Designing a minibinder against secondary thiamine-phosphate synthase enzyme

The surface this binder covers on secondary thiamine-phosphate synthase enzyme is mostly two exposed strands and the loop joining them, with helices alongside. It mixes aromatic and aliphatic patches with several positive charges.

The target sequence: MCLVNAMHITASVFINDNESGLHADYERWLEELVPFEPGSDPKQGGYLRNRTGEDNADAHHKRQIMGREVVVAITDGKLHLSPWEHIFYYEFDGKRRKRVLVKMIGE

The starting design, a 63-residue minibinder: RHLLAELEIDFSPDAFHFPRSRLFVISATRRGGKLTLEIVDRRRSEEDGRPTGTSIIEIEELQ

Here is the predicted structure of the unmutated complex.
Amino acid sequence: MCLVNAMHITASVFINDNESGLHADYERWLEELVPFEPGSDPKQGGYLRNRTGEDNADAHHKRQIMGREVVVAITDGKLHLSPWEHIFYYEFDGKRRKRVLVKMIGE
Amino acid sequence: RHLLAELEIDFSPDAFHFPRSRLFVISATRRGGKLTLEIVDRRRSEEDGRPTGTSIIEIEELQ
């Protein structure tokens, strides 16, 4: 098995199609659902999370939606991906050093 | 079963201000006792019409 894991809570690892229209749709969809808002007052459109002094509440939600990790089977010594499956790393905050763990276990 | 490979890929903003939203493709290939990761910045590849911002990482599998 091969694990690919976003180590930080404002980025995602997921699998989908490598198609530019789909990726443009992600950006629009995520912003509509959880718009960037640096304030912390809900009555002004802010997020309570931002009371910590950060402006990244939207990034935490986007990460929660898009996921943390993927696990890919190893079959006949290869990663068992279908032809349309690609692994993605999606950054939602852009401000911090972030790492992705890759760990492969097998025989 | 045992650990074959382990690494951490660094996706850090450098001194340049990155856009808040960035998408990368990770292509992982296992061959000949090696794991190869090709990492492509989707945004830069589309802007230039050529693959730019591509990184290749190779790691030997553990014995």

The binder's first strand pairs with the target around V100 to G106, and its second around I87 to E91. All structures and binding outcomes here come from computed predictions, not measurements. Each variant makes replacements in the binder and is compared with the parent, the best design so far.

1. Q: What happens with R1->G, I26->V and T29->V? A: Predicted binding is far weaker. In the parent, binder R1 rests against target E107, I26 pairs with and packs against target I87, and T29 makes no steady contact. Shortening I26 could loosen the second strand's fit, but the variant cannot be placed reliably, so the cause stays open.

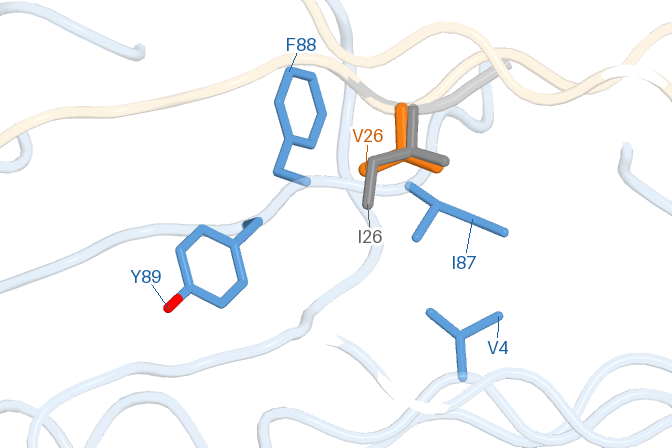
I26->V near target V4, I87, F88 and Y89, with the old side chain gray, the new one orange and target residues blue. These views use one predicted model apiece and draw its polar contacts as dashes; only those that persist from model to model count as bonds in the text.

2. Q: How do A5->R, P13->Y and I26->V fare? A: This variant ranks far worse. Two small binder residues become bulky: A5, which sits against target M104, and P13, which lies on the target's G94 to R96 loop. No dependable binding mode emerges. Sharing I26->V with variant 1 makes that replacement a suspect, though it is never tested alone.

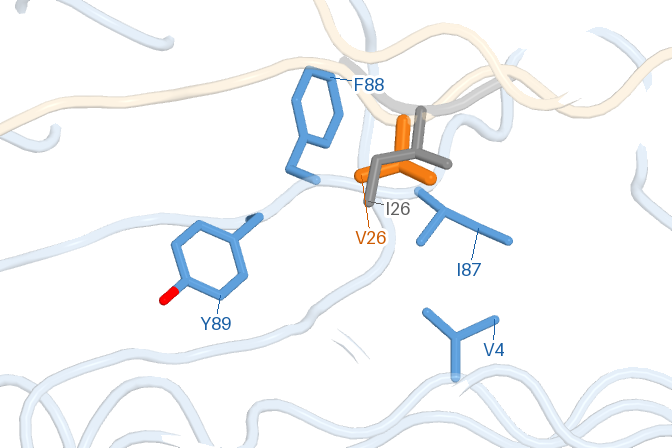
I26->V beside target V4, I87, F88 and Y89.

3. Q: What about H2->R, P13->A and V25->T? A: They are predicted to weaken binding. Binder R2 keeps the backbone pairing with target G106 but loses histidine's extra hydrogen bond and its contact with E107. A13 lets go of the target loop, and the more polar T25 touches target F88 but no longer H86. Thinner packing may explain the decline.

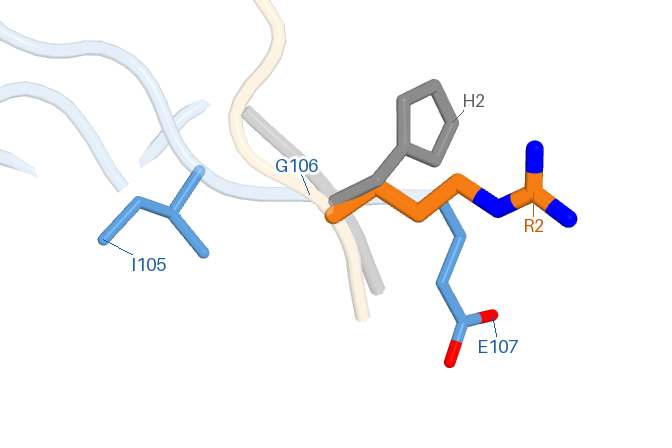
H2->R with target I105, G106 and E107.

4. Q: What comes of L3->N and E46->T? A: Predicted binding drops sharply. Binder L3 packs against target K103, while E46 only grazes target S20. Asparagine is more polar than leucine and less suited to strands, so it is the likelier cause, though there is no trustworthy pose to check.

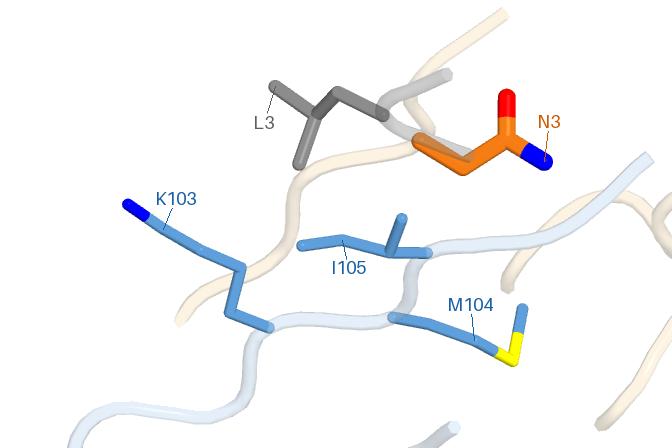
L3->N near target K103, M104 and I105, with the variant laid onto the parent's pose.

5. Q: How about L7->V and L37->I? A: Predicted binding is essentially unchanged, and the parent stays. Binder V7 keeps its backbone pairing with target V102 but stops packing against it, while I37 on the third strand picks up that contact. One hydrophobic side chain appears to cover for the other.

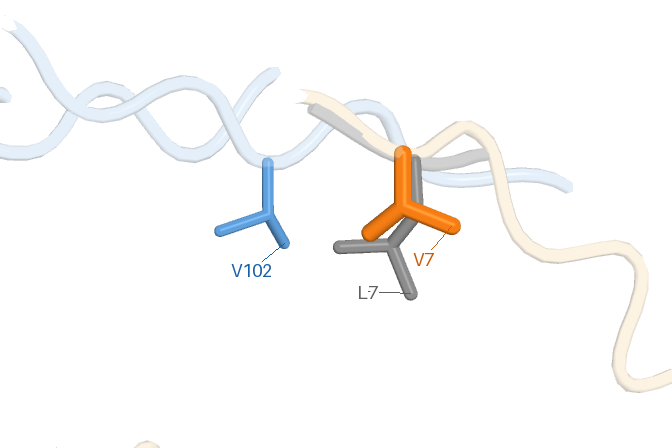
L7->V next to target V102.

6. Q: What follows from E6->P, S21->L, R22->S and R42->Y? A: The variant ranks much worse. The parent's E6 forms a salt bridge with target K103, S21 brushes target Y90 and E91, R22 pairs with E91, and R42 hydrogen-bonds to target H23. Proline removes a charge and tends to break strands, a plausible cause, but the variant has no convincing pose.

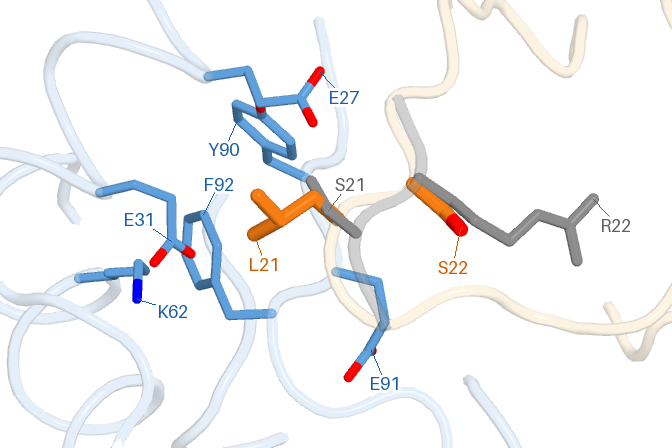
S21->L and R22->S among target E27, E31, K62, Y90, E91 and F92.

7. Q: How do A5->E, E8->I, F11->M and R30->E perform? A: They are predicted to diminish binding. Binder E5 loses the pairing with target M104, I8 cannot keep the salt bridge to R99, and M11 retains contact with Y89 but not V100. E30 leaves target G77 and M104 for K78. Backbone bonds vanish at several points along the first strand, suggesting that it is coming loose.

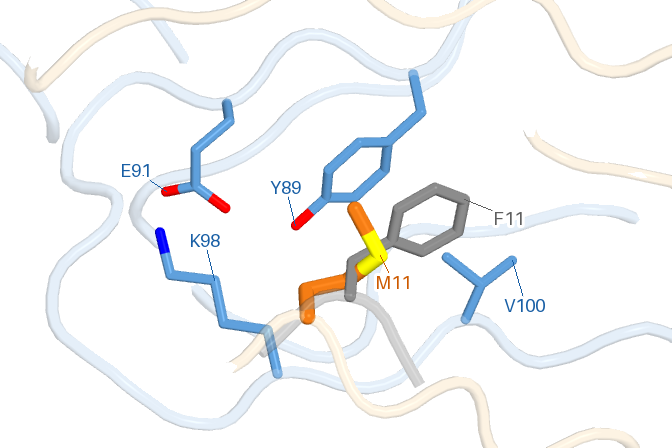
F11->M with target Y89, E91, K98 and V100.

8. Q: What do L4->Y, D10->Q, R22->M and V25->L do? A: Predicted binding is much weaker. Tyrosine may crowd the spot where binder L4 fits against target M104, I105 and G106, and glutamine cannot reproduce D10's salt bridge to target R97. The other replacements alter the second strand, opposite target E91 and F88. With placement uncertain, these effects cannot be separated.

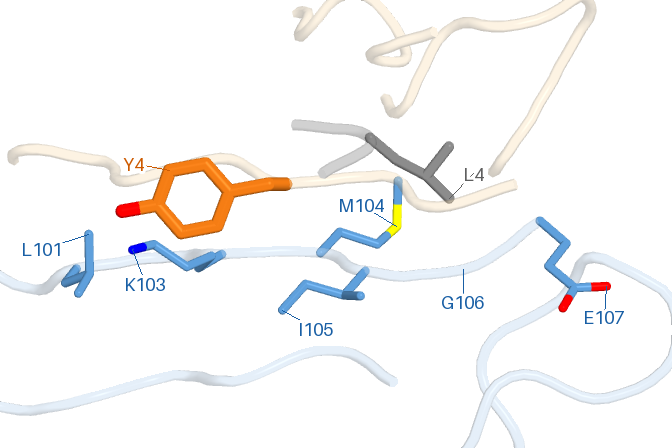
L4->Y near target L101 and K103 to E107, with the variant laid onto the parent's pose.

9. Q: What results from F11->L, S12->P, R50->V and G53->A? A: This combination ranks worse, and its pose is unreliable. The parent's F11 packs against target Y89 and V100 and shares a backbone bond with K98. Proline next door might distort that loop. Binder R50 and G53 have no steady target contacts, so any effect there is probably indirect.

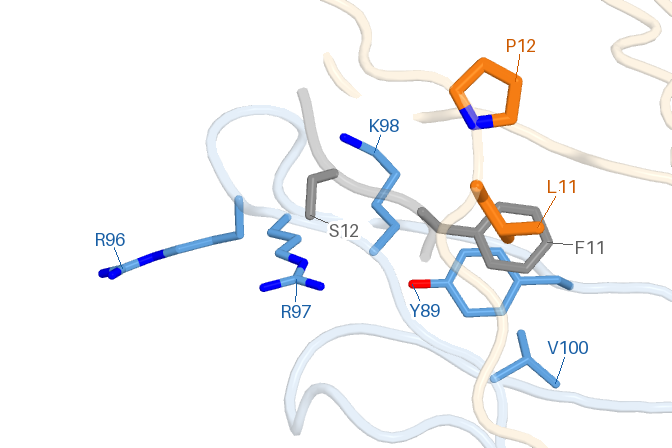
F11->L and S12->P near target Y89, R96, R97, K98 and V100.

10. Q: What happens with R1->G and S21->I? A: Predicted binding is stronger, and this becomes the parent. Binder I21 packs against target F92, putting a hydrophobic side chain on an aromatic ring where serine offered little. G1 only skims the target's tail, and binder R20 loses its salt bridge to target D93. The new packing plausibly outweighs these losses, although neither replacement is isolated.

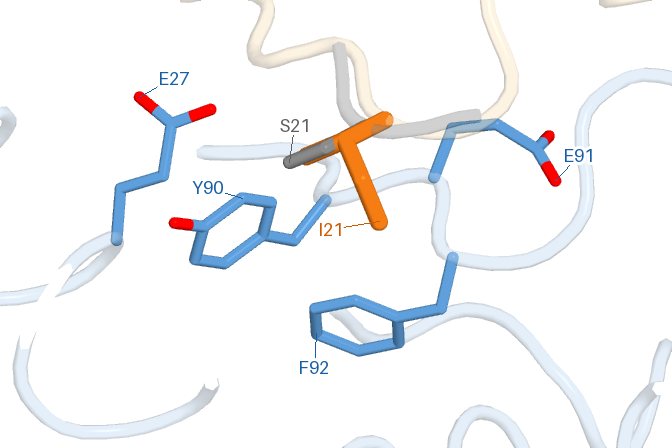
S21->I beside target E27, Y90, E91 and F92.

11. Q: What about F11->W, F18->R, V25->L and R30->H? A: They are predicted to destabilize the complex. Binder W11 leaves target Y89 and V100 for E91 and G94, perhaps because it is too large. R18 finds no steady partner, L25 touches target H86 and F88, and H30 moves from M104 to K78 and L79. The binder slips, with L3 replacing L4 as the backbone partner of target M104.

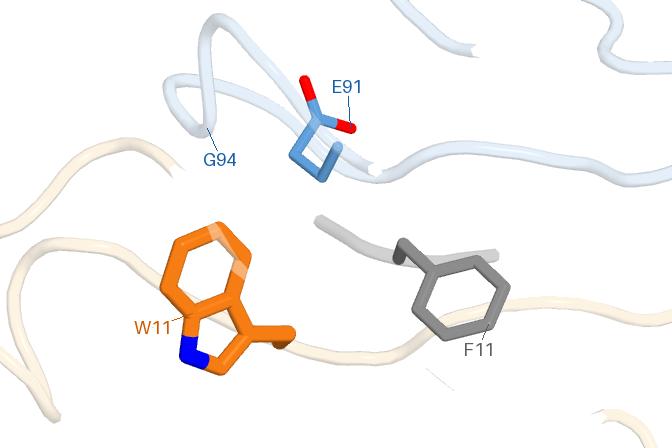
F11->W with target E91 and G94, the old binder laid onto the new pose.

12. Q: How do L7->I, R30->D and L35->Y fare? A: They rank far worse. Binder I7 pairs with target V100 instead of V102, part of a two-residue slide in strand alignment. D30 and Y35 both leave target M104, the tyrosine settling by G77 to L79. Losing the cover over that methionine may encourage the slide.

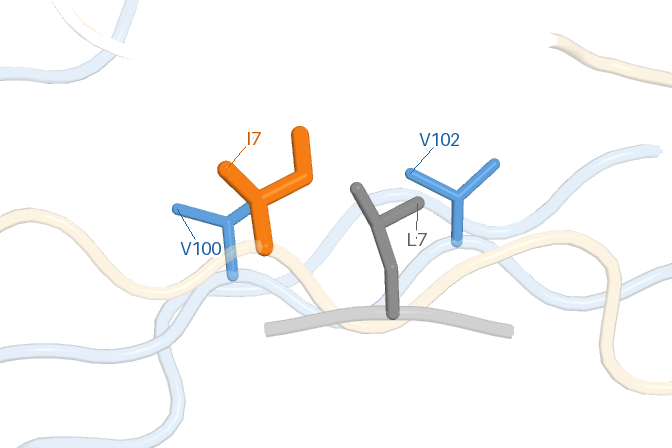
L7->I with target V100 and V102, the old binder laid onto the new pose.

13. Q: What comes of L4->I, E6->K, D10->R and I21->M? A: They are predicted to weaken binding greatly. Binder K6 and R10 lose the salt bridges to target K103 and R97, probably because positive charges suit this basic stretch poorly. The pose moves, taking I4 from target M104 to K103. M21 reaches beyond target F92 to E27, L30, K62 and Y90, but broader contact does not rescue the variant.

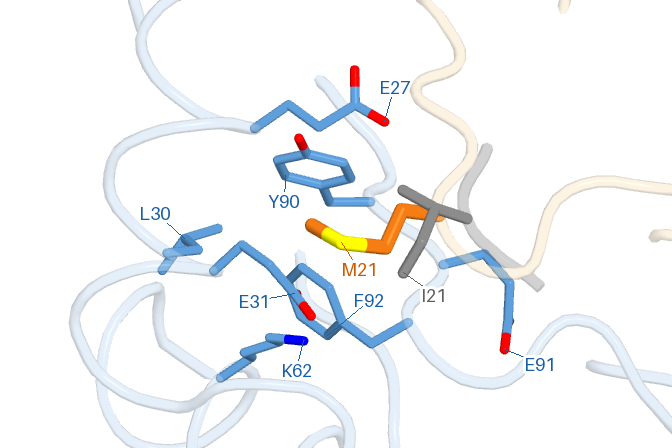
I21->M among target E27, L30, E31, K62, Y90, E91 and F92.

14. Q: How about R22->F, L37->F and R42->G? A: Predicted binding falls steeply. Binder F22 pairs with target Y89 instead of E91, so the second strand has changed alignment. F37 packs against target V102 and M104, G42 loses a faint contact, and binder E6's salt bridge to target K103 breaks. The added aromatic bulk may favor this displaced fit.

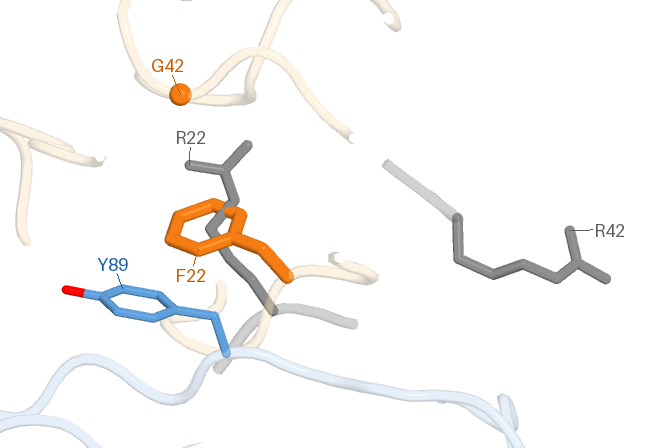
R22->F and R42->G, with target Y89 drawn and the old binder laid onto the new pose.

15. Q: What do D10->E, F11->M, A28->I and R42->T do? A: They are predicted to boost binding, and all carry forward. Binder E10 preserves the salt bridge to target R97, M11 keeps phenylalanine's contacts with Y89, K98 and V100, and T42 only grazes H23. Binder I28 now packs against target L79, which alanine hardly reached. That hydrophobic match is a plausible source of the gain, though unproven.

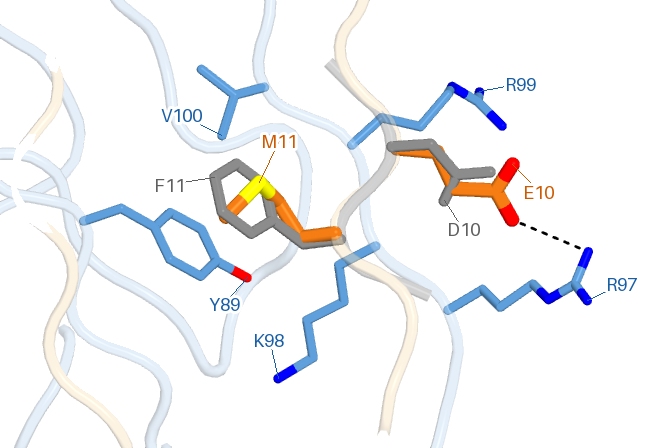
F11->M and D10->E with target Y89, R97, K98, R99 and V100.

16. Q: What follows from H2->R, I9->V and E10->D? A: The variant ranks better and becomes the parent. Binder R2 and V9 keep the backbone pairings with target G106 and V100, while the restored D10 forms its salt bridge with R99 instead of R97. Binder S12 gains hydrogen bonds to target K98's backbone, which may secure the strand's end. H2->R also appears in the weaker variant 3, so its own contribution is unclear.

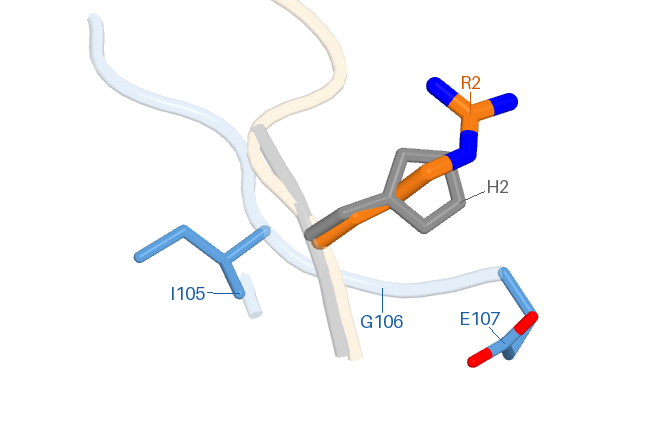
H2->R alongside target I105, G106 and E107.

17. Q: How do G1->V, R2->S, R20->L and V25->N perform? A: Predicted binding is far weaker. Binder V1 touches target I105 and S2 still pairs with G106. L20, however, loses arginine's salt bridge to target D58 and its contacts with F36, F92 and D93. Polar N25 stays on target F88 but leaves H86. Losing the arginine's network seems the likeliest cause.

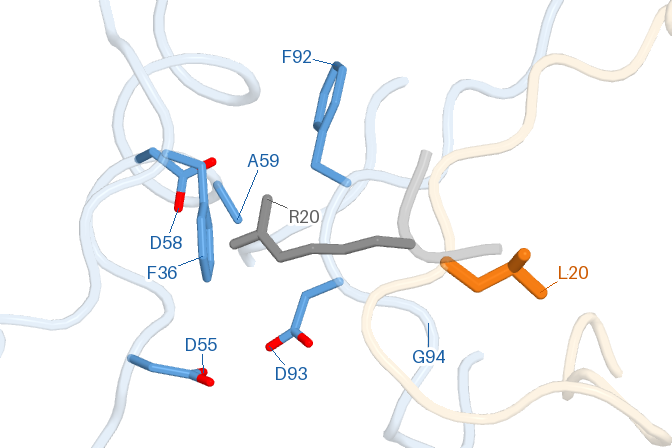
R20->L among target F36, D55, D58, A59, F92, D93 and G94.

The best design overall is variant 16, which ranks far better than the start and has a confidently predicted interface. It carries R1->G, H2->R, I9->V, F11->M, S21->I, A28->I and R42->T.

Its sequence: GRLLAELEVDMSPDAFHFPRIRLFVISITRRGGKLTLEIVDTRRSEEDGRPTGTSIIEIEELQ

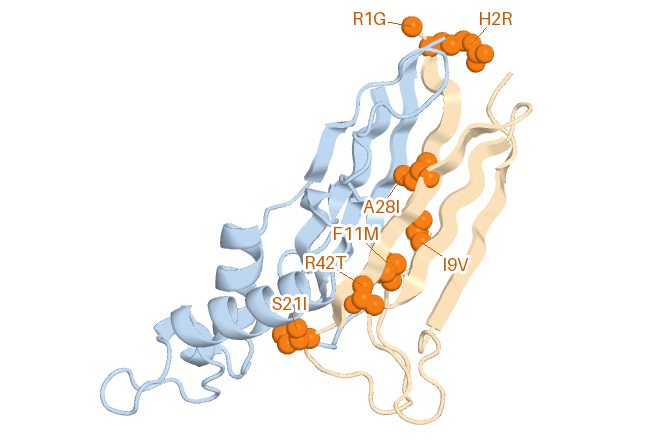
The final complex, with the target pale blue, the binder pale orange and side chains that differ from the start as orange spheres.

The predictions favor a binder that keeps both strand pairings aligned: positions 2 to 12 along target G106 to K98, and positions 22 to 26 along target E91 to I87. On the first, they favor leucine at binder positions 3 and 4, alanine at 5, and acids at 6, 8 and 10 facing target K103 and R99. Methionine or phenylalanine at binder position 11 covers target Y89 and V100, with serine and proline following.

Around the second strand, the preferred designs keep binder R20 reaching target D58, and hydrophobic L23, F24, V25 and I26 over the target's aromatic-rich strand. Isoleucines at binder positions 21 and 28 meet target F92 and L79, while binder R30 and L35 cover target M104.

Because replacements come in groups, the cautions are inferences. The predictions disfavor positive charges at binder positions 6 and 10, proline at 6 or 12, polar residues at 3 or 25, shortening I26, removing R20, and bulky additions that accompany a slip in strand alignment.